# Swapping side chains on a minibinder for a PRD domain protein

The target is a PRD domain-containing protein from Bacillota.

Target sequence: MLQELVKFFSLEGIANRLNFLNPDIVMNEVETAISKYENYYHFTLNGRIKLNLYMHTALMMERLFLSRTEKAEELPYKLTDEQEEFYYVSRSIFQSMEMKYNFKVNAYELSLLYELMGPNINK

Starting binder: NPLGLSKEKLAQLLRFFSRMYSTFKNGTEKEAGEYSEEEKEIDQFILEIQENVISQLEELLAQ

Structure prediction before any mutation:
């Protein structure tokens, strides 16, 4: 986690990322998505979790925009009711972004976001 | 410049990283009373790496 942040906040990291999408647009989309999660679940993410979400969501947008594969990753058979709700809510939250930029947020990406937000959701 | 990026792209990146920095800094100030000394040291390190990349982008824009 900390090593990922160090790379993200470096010129080397910039050279390898965030070159294809407009950073102004990406930040606005990411902030909007995070705000929608906070409103739906009625929590306020702490600074470290929010920073990691900004980083992971921005990198997710770049991966999905640049993706050349049609292969979808599948989740394990058993999802808790809470995980199913999260995935349903997330599809709603990302729908506008998916239409605007012509990508699909897959279940694998949602599982990464759930790992970051799950402690706040579960309390 | 070493990134081969336009001044416009560098300015966009500077705004991007500056906004992340401001959000994190505001969060850490509001939460400081809840954290251990080790957590505060980690947060200070995260602030410093953000400040460093912001300074580097500012220098590239000044060229």
């Amino acid at each position: 986690m900390l090593q990922e942040l160090v790379k993200f906040f470096s010129l080397e990291g910039i050279a390898n990322r965030l070159n294809f999408l407009n950073p102004d647009i990406v930040m606005n989309e990411v902030e909007t998505a995070i705000s929608k999660y906070e409103n739906y679940y009625h929590f306020t993410l702490n600074g470290r979790i929010k920073l990691n979400l900004y980083m992971h969501t921005a990198l997710m947008m770049e991966r999905l925009f640049l993706s050349r594969t049609e292969k979808a990753e599948e989740l394990p058979y058993k999802l808790t009711d809470e995980q199913e709700e999260f995935y349903y809510v997330s599809r709603s939250i990302f729908q506008s972004m998916e239409m605007k930029y012509n990508f699909k947020v897959n279940a694998y990406e949602l599982s990464l976001l759930y790992e970051l937000m799950g402690p706040n959701i579960n309390k | 410049n070493p990134l081969g990026l336009s001044k416009e792209k560098l300015a966009q990146l500077l705004r991007f990283f500056s906004r992340m920095y401001s959000t994190f800094k505001n969060g850490t100030e509001k939460e400081a009373g809840e954290y251990s000394e080790e957590e505060k040291e980690i947060d200070q390190f995260i602030l410093e790496i953000q400040e460093n990349v912001i300074s580097q982008l500012e220098e590239l824009l000044a060229q």

Every structure and binding effect here is computed, not measured.

## 1. R19E and F24Y

Is swapping in R19E and F24Y a gain or a loss for the starting binder, our first template?

Prediction: Seemingly a large loss. Binder R19 forms a salt bridge with target E31 and a hydrogen bond with target N28. Glutamate loses both and brings like charges together, the likeliest cause, since Y24 keeps phenylalanine's contacts.

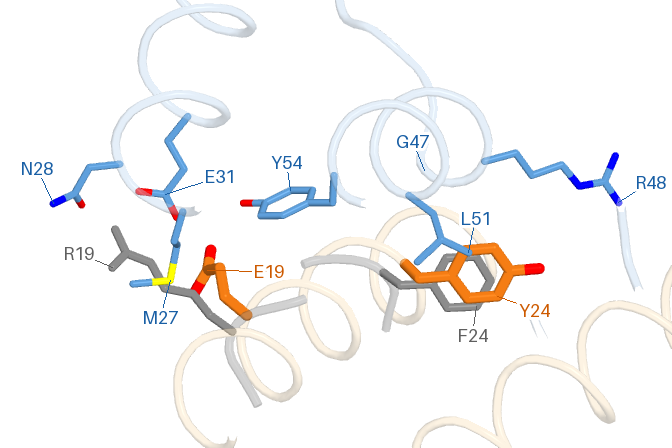
R19E and F24Y near target N28, E31, G47, R48 and L51, with old side chains gray, new ones orange and target residues blue. Dashes in these pictures mark polar contacts in a single prediction; a bond that most other predictions lack is treated as absent in the text.

## 2. L13Q and E39Q

Would the L13Q, E39Q mutant bind more weakly than the template, or more strongly?

Prediction: Probably about equally. Q13 trades packing on target L18 and P23 for a hydrogen bond to N19, while Q39 hydrogen-bonds to target R48 through its backbone. Binder K9 loses its hydrogen bonds, so gains and losses may cancel. The template stays.

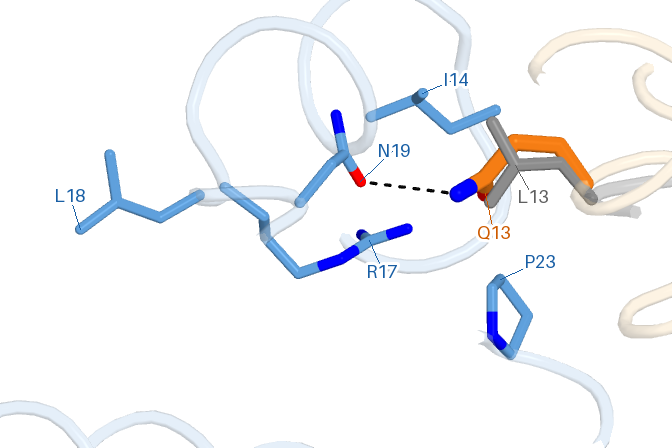
L13Q beside target I14, L18, N19 and P23.

## 3. D43N and V53L

Will the target be held less tightly after D43N and V53L?

Prediction: No, more tightly. On the binder's second helix, L53 keeps valine's contacts with target F9 and S10 and also reaches L11 and I14. N43 replaces a salt bridge to target R48 with a hydrogen bond. Fuller hydrophobic packing may explain the gain, though neither swap is tried alone. This mutant becomes the template.

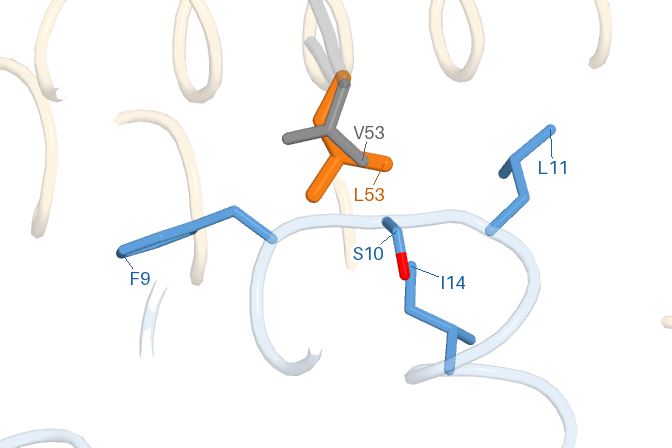
V53L against target F9, S10, L11 and I14.

## 4. E39H and I46W

Might E39H with I46W bind more poorly?

Prediction: Yes, far poorer binding is expected. H39 adds packing on target R48, and W46 spreads from target L2 onto L5, V6, F9 and L51. Yet binder F45 and I49 both lose target V6, suggesting that the bulky ring displaces its neighbours.

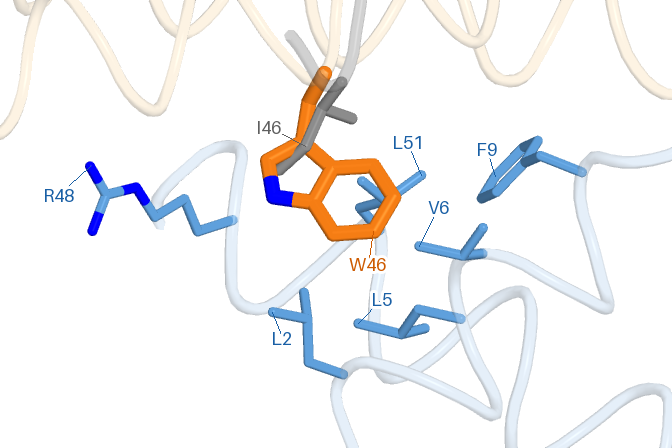
I46W among target L2, L5, V6, F9 and L51.

## 5. N43D and L53I

Do N43D and L53I add up to a gain or a loss?

Prediction: Apparently a loss. D43 restores the salt bridge to target R48, but I53 falls short of target I14. Isoleucine branches nearer the backbone than leucine, which may limit its reach, though either swap could be responsible.

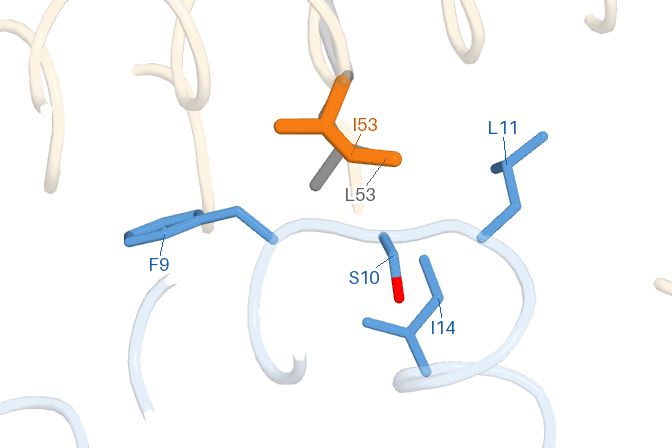
L53I facing target F9, S10, L11 and I14.

## 6. F17W

Would F17W make binding weaker or stronger?

Prediction: Much weaker, most likely. In the binder's first helix, tryptophan touches the same target residues as phenylalanine: F8, F9 and I14. The contacts do little to explain the drop, but the larger ring may fit this hydrophobic patch badly.

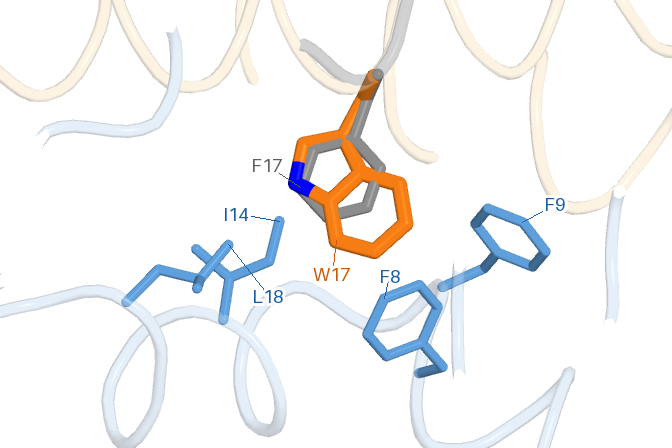
F17W beside target F8, F9 and I14.

## 7. K9V

Will the grip loosen after K9V?

Prediction: Yes, greatly, and the mutant has no reliable modelled pose. Binder K9 hydrogen-bonds to the backbone of target N19 and L21 and rests on P23. Valine is short and its side chain cannot donate hydrogen bonds, so an anchor to this loop is probably lost.

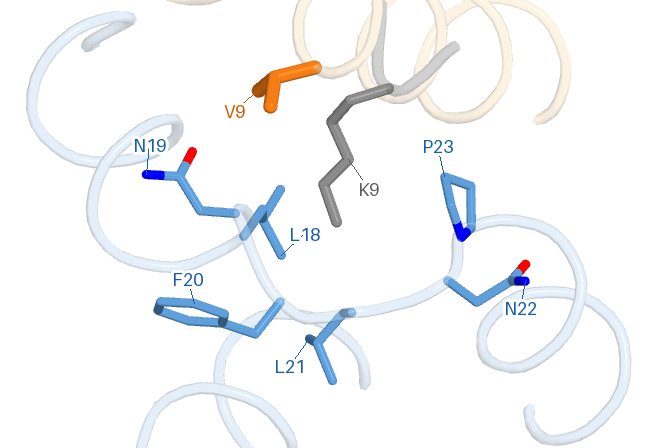
K9V near target N19, L21 and P23.

## 8. R15N and I49F

Should we expect poorer binding from R15N with I49F?

Prediction: Yes, much poorer. Binder R15's salt bridge to target D24 becomes a neutral hydrogen bond, while F49 touches target V6 and F9 as isoleucine does. Lost charge pairing, extra bulk or both could be to blame.

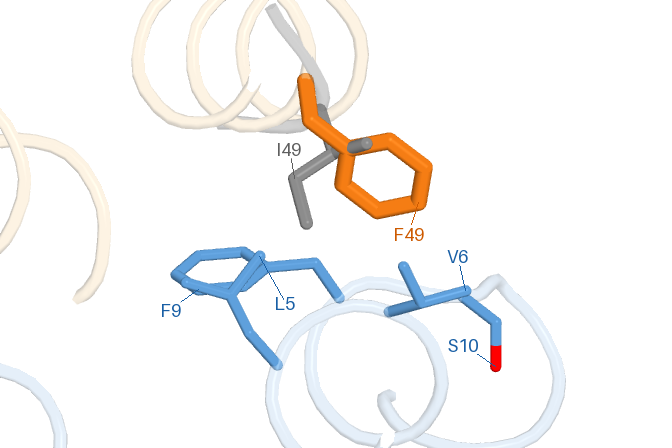
I49F against target V6 and F9.

## 9. F17N and I49Y

What about F17N with I49Y: gain or loss?

Prediction: A loss, it seems. Small, polar N17 leaves target F8 and only grazes F9 and I14. Y49 keeps target V6 but lets go of F9, so both swaps thin the packing around that aromatic ring.

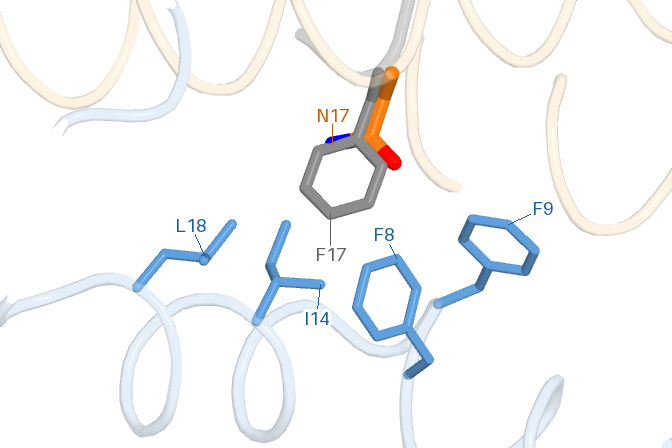
F17N near target F8, F9 and I14.

## 10. Q50A and L53M

Would Q50A and L53M weaken the template's binding or strengthen it?

Prediction: Most likely weaken it greatly. Binder Q50 and L53 both lean on target F9 in the template. Alanine has little reach and methionine is more flexible than leucine, but with no trustworthy pose for the mutant, the cause stays uncertain.

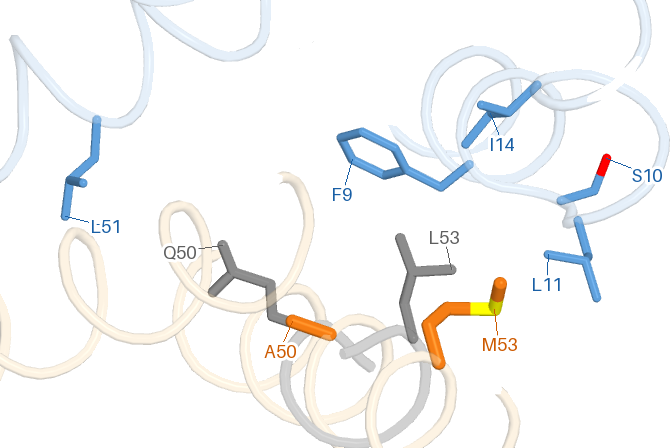
Q50A and L53M around target F9, S10, L11 and I14.

## 11. L13Y and L53V

Will binding be less tight after L13Y and L53V?

Prediction: No, about equally tight. V53 gives up target L11 and I14, but Y13 picks up I14 and hydrogen-bonds to target N19, and binder L57 settles onto target L11. These new contacts may make up for the shorter valine. The template is unchanged.

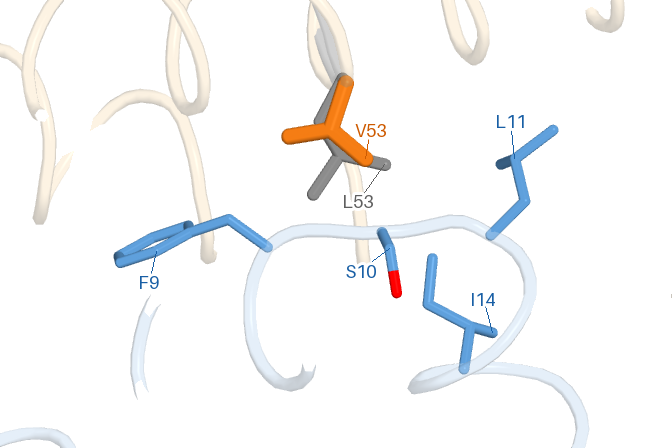
L53V beside target F9, S10, L11 and I14.

## 12. F17N and E39L

Might the F17N, E39L mutant bind worse?

Prediction: Yes, it should. N17 again pulls back from target F8, F9 and I14, while L39 loses the backbone hydrogen bond to target R48. Both F17N mutants fall behind, which suggests that this patch needs a hydrophobic partner.

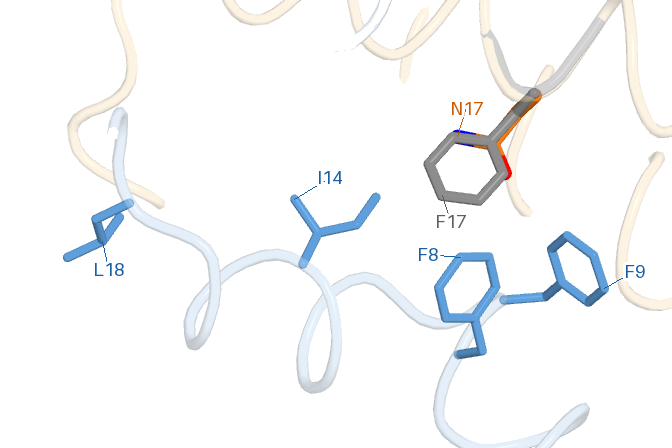
F17N opposite target F8, F9 and I14.

## 13. I49F and L53T

Does binding gain or lose from I49F with L53T?

Prediction: It seems to lose heavily. F49 adds a contact with target S10. T53 hydrogen-bonds to the backbone of target F9, but its packing shrinks to L11. The polar bond may be poor compensation, though I49F also appears in an earlier large loss.

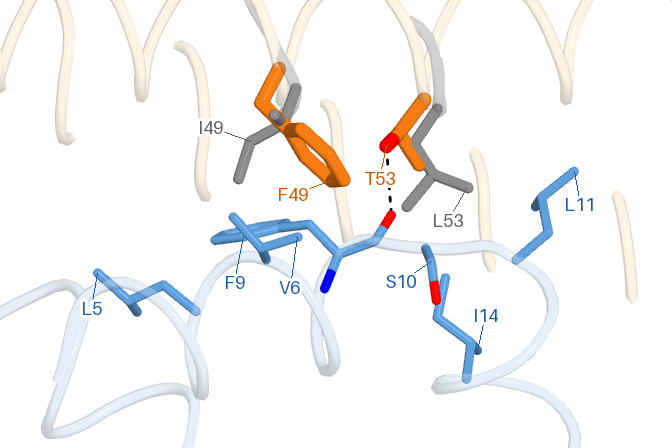
I49F and L53T along target V6, F9, S10, L11 and I14.

## 14. G27D

Would the G27D mutant be the weaker binder or the stronger?

Prediction: Stronger, most likely. Binder G27, in the first helix, has no lasting contact with the target. Aspartate rests against target G47 and forms a salt bridge with K50, plausibly putting a nearby positive charge to use. This mutant becomes the template.

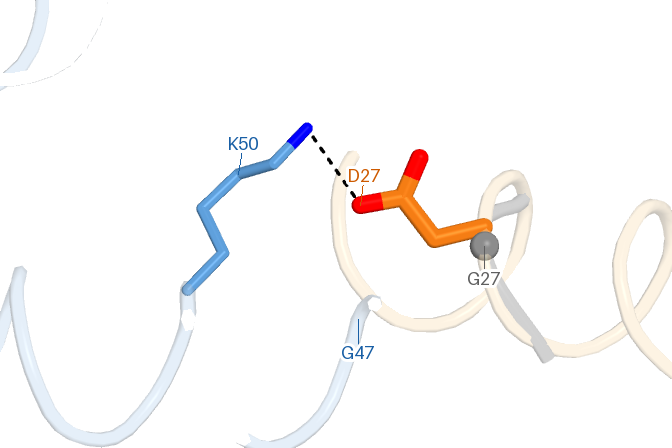
G27D beside target G47 and K50.

## 15. R15H and L60Y

Will R15H and L60Y loosen the hold on the target?

Prediction: Yes, considerably. Shorter and mostly uncharged, H15 loses the salt bridge and merely brushes target P23 and D24. Binder K9, Q12 and L13 also lose packing there, and Y60 abandons leucine's contact with target L11. Either swap could drive the loss.

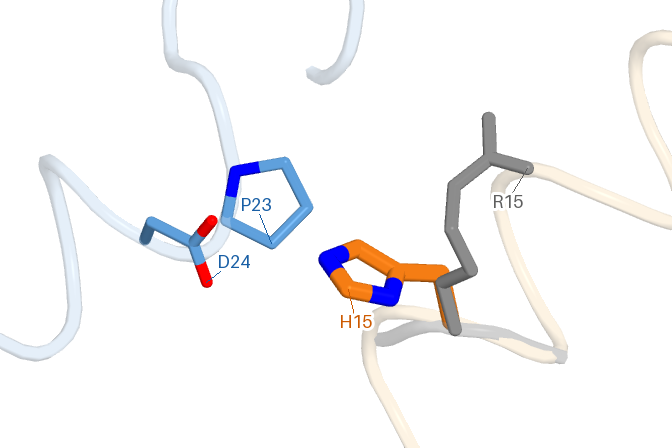
R15H near target P23 and D24, with the old binder laid onto the new pose.

## 16. D27M and E31K

Is poorer binding expected with D27M and E31K?

Prediction: Yes, far poorer, with no dependable pose. Methionine cannot keep binder D27's salt bridge to target K50. Binder E31 touches target N46 and hydrogen-bonds to the backbone of G47, and lysine there may be repelled by the target's nearby R48 and K50.

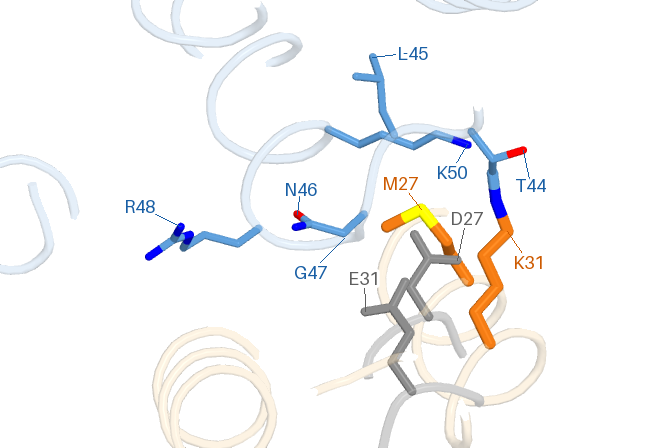
D27M and E31K near target N46, G47, R48 and K50.

## 17. R19L

Is R19L a gain or a loss?

Prediction: Seemingly a large loss, and the binder can no longer be placed with confidence. Leucine might still pack on target M27, but it cannot hydrogen-bond to target N28 or pair with target E31. This lone swap suggests that arginine's charged tip matters.

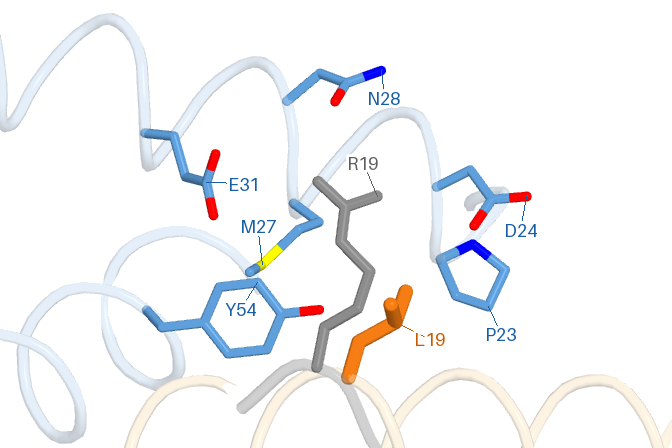
R19L facing target M27, N28 and E31.

## 18. I49M and Q50M

Would I49M with Q50M bind more weakly or more strongly?

Prediction: More weakly, most likely. M49 keeps target V6 and F9 and adds L5, while M50 stays on target F9. The contacts do not explain the loss, although holding flexible methionines in place may carry a cost.

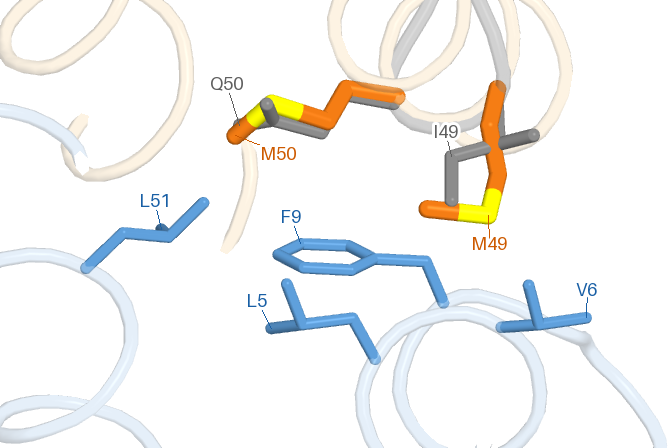
I49M and Q50M against target L5, V6 and F9.

## What this target wants

The best design comes from mutant 14. It carries G27D, D43N and V53L and is predicted to bind far better than the starting binder.

Final binder: NPLGLSKEKLAQLLRFFSRMYSTFKNDTEKEAGEYSEEEKEINQFILEIQENLISQLEELLAQ

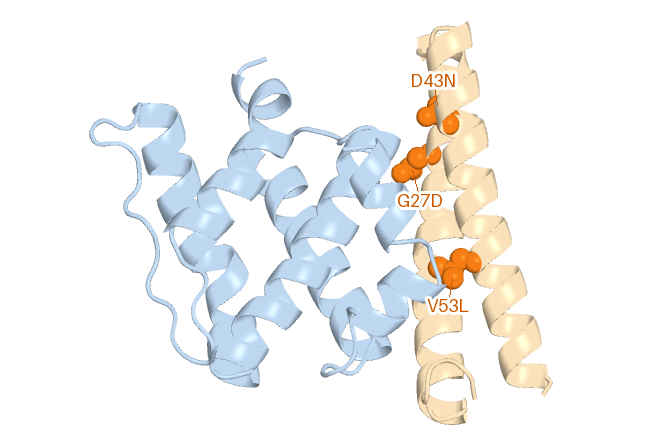
The final complex, with the target pale blue, the binder pale orange and side chains that differ from the start as orange spheres.

The predictions favor a closely fitted hydrophobic core. Binder F16, F17 and M20 cover target F8 and its surroundings, though only F17 is varied here. On the second helix, they favor keeping I46 and I49 against target L2, L5, V6 and F9, Q50 on F9, and leucine at 53 reaching L11 and I14.

Around that core, they favor matched polar partners: binder K9 for the target's loop backbone at L21, R15 for target D24, R19 for target N28 and E31, and D27 for target K50. Binder E31 and N43 supply hydrogen bonds to target G47 and R48. Binder position 13 appears more tolerant, taking glutamine or tyrosine in paired swaps.

The predictions argue against removing the long, positive side chains at 9 and 19, and against tryptophan or asparagine at 17. Aromatic rings at 46 or 49 also fare badly, although always alongside another swap. Touching more of the target does not by itself improve predicted binding.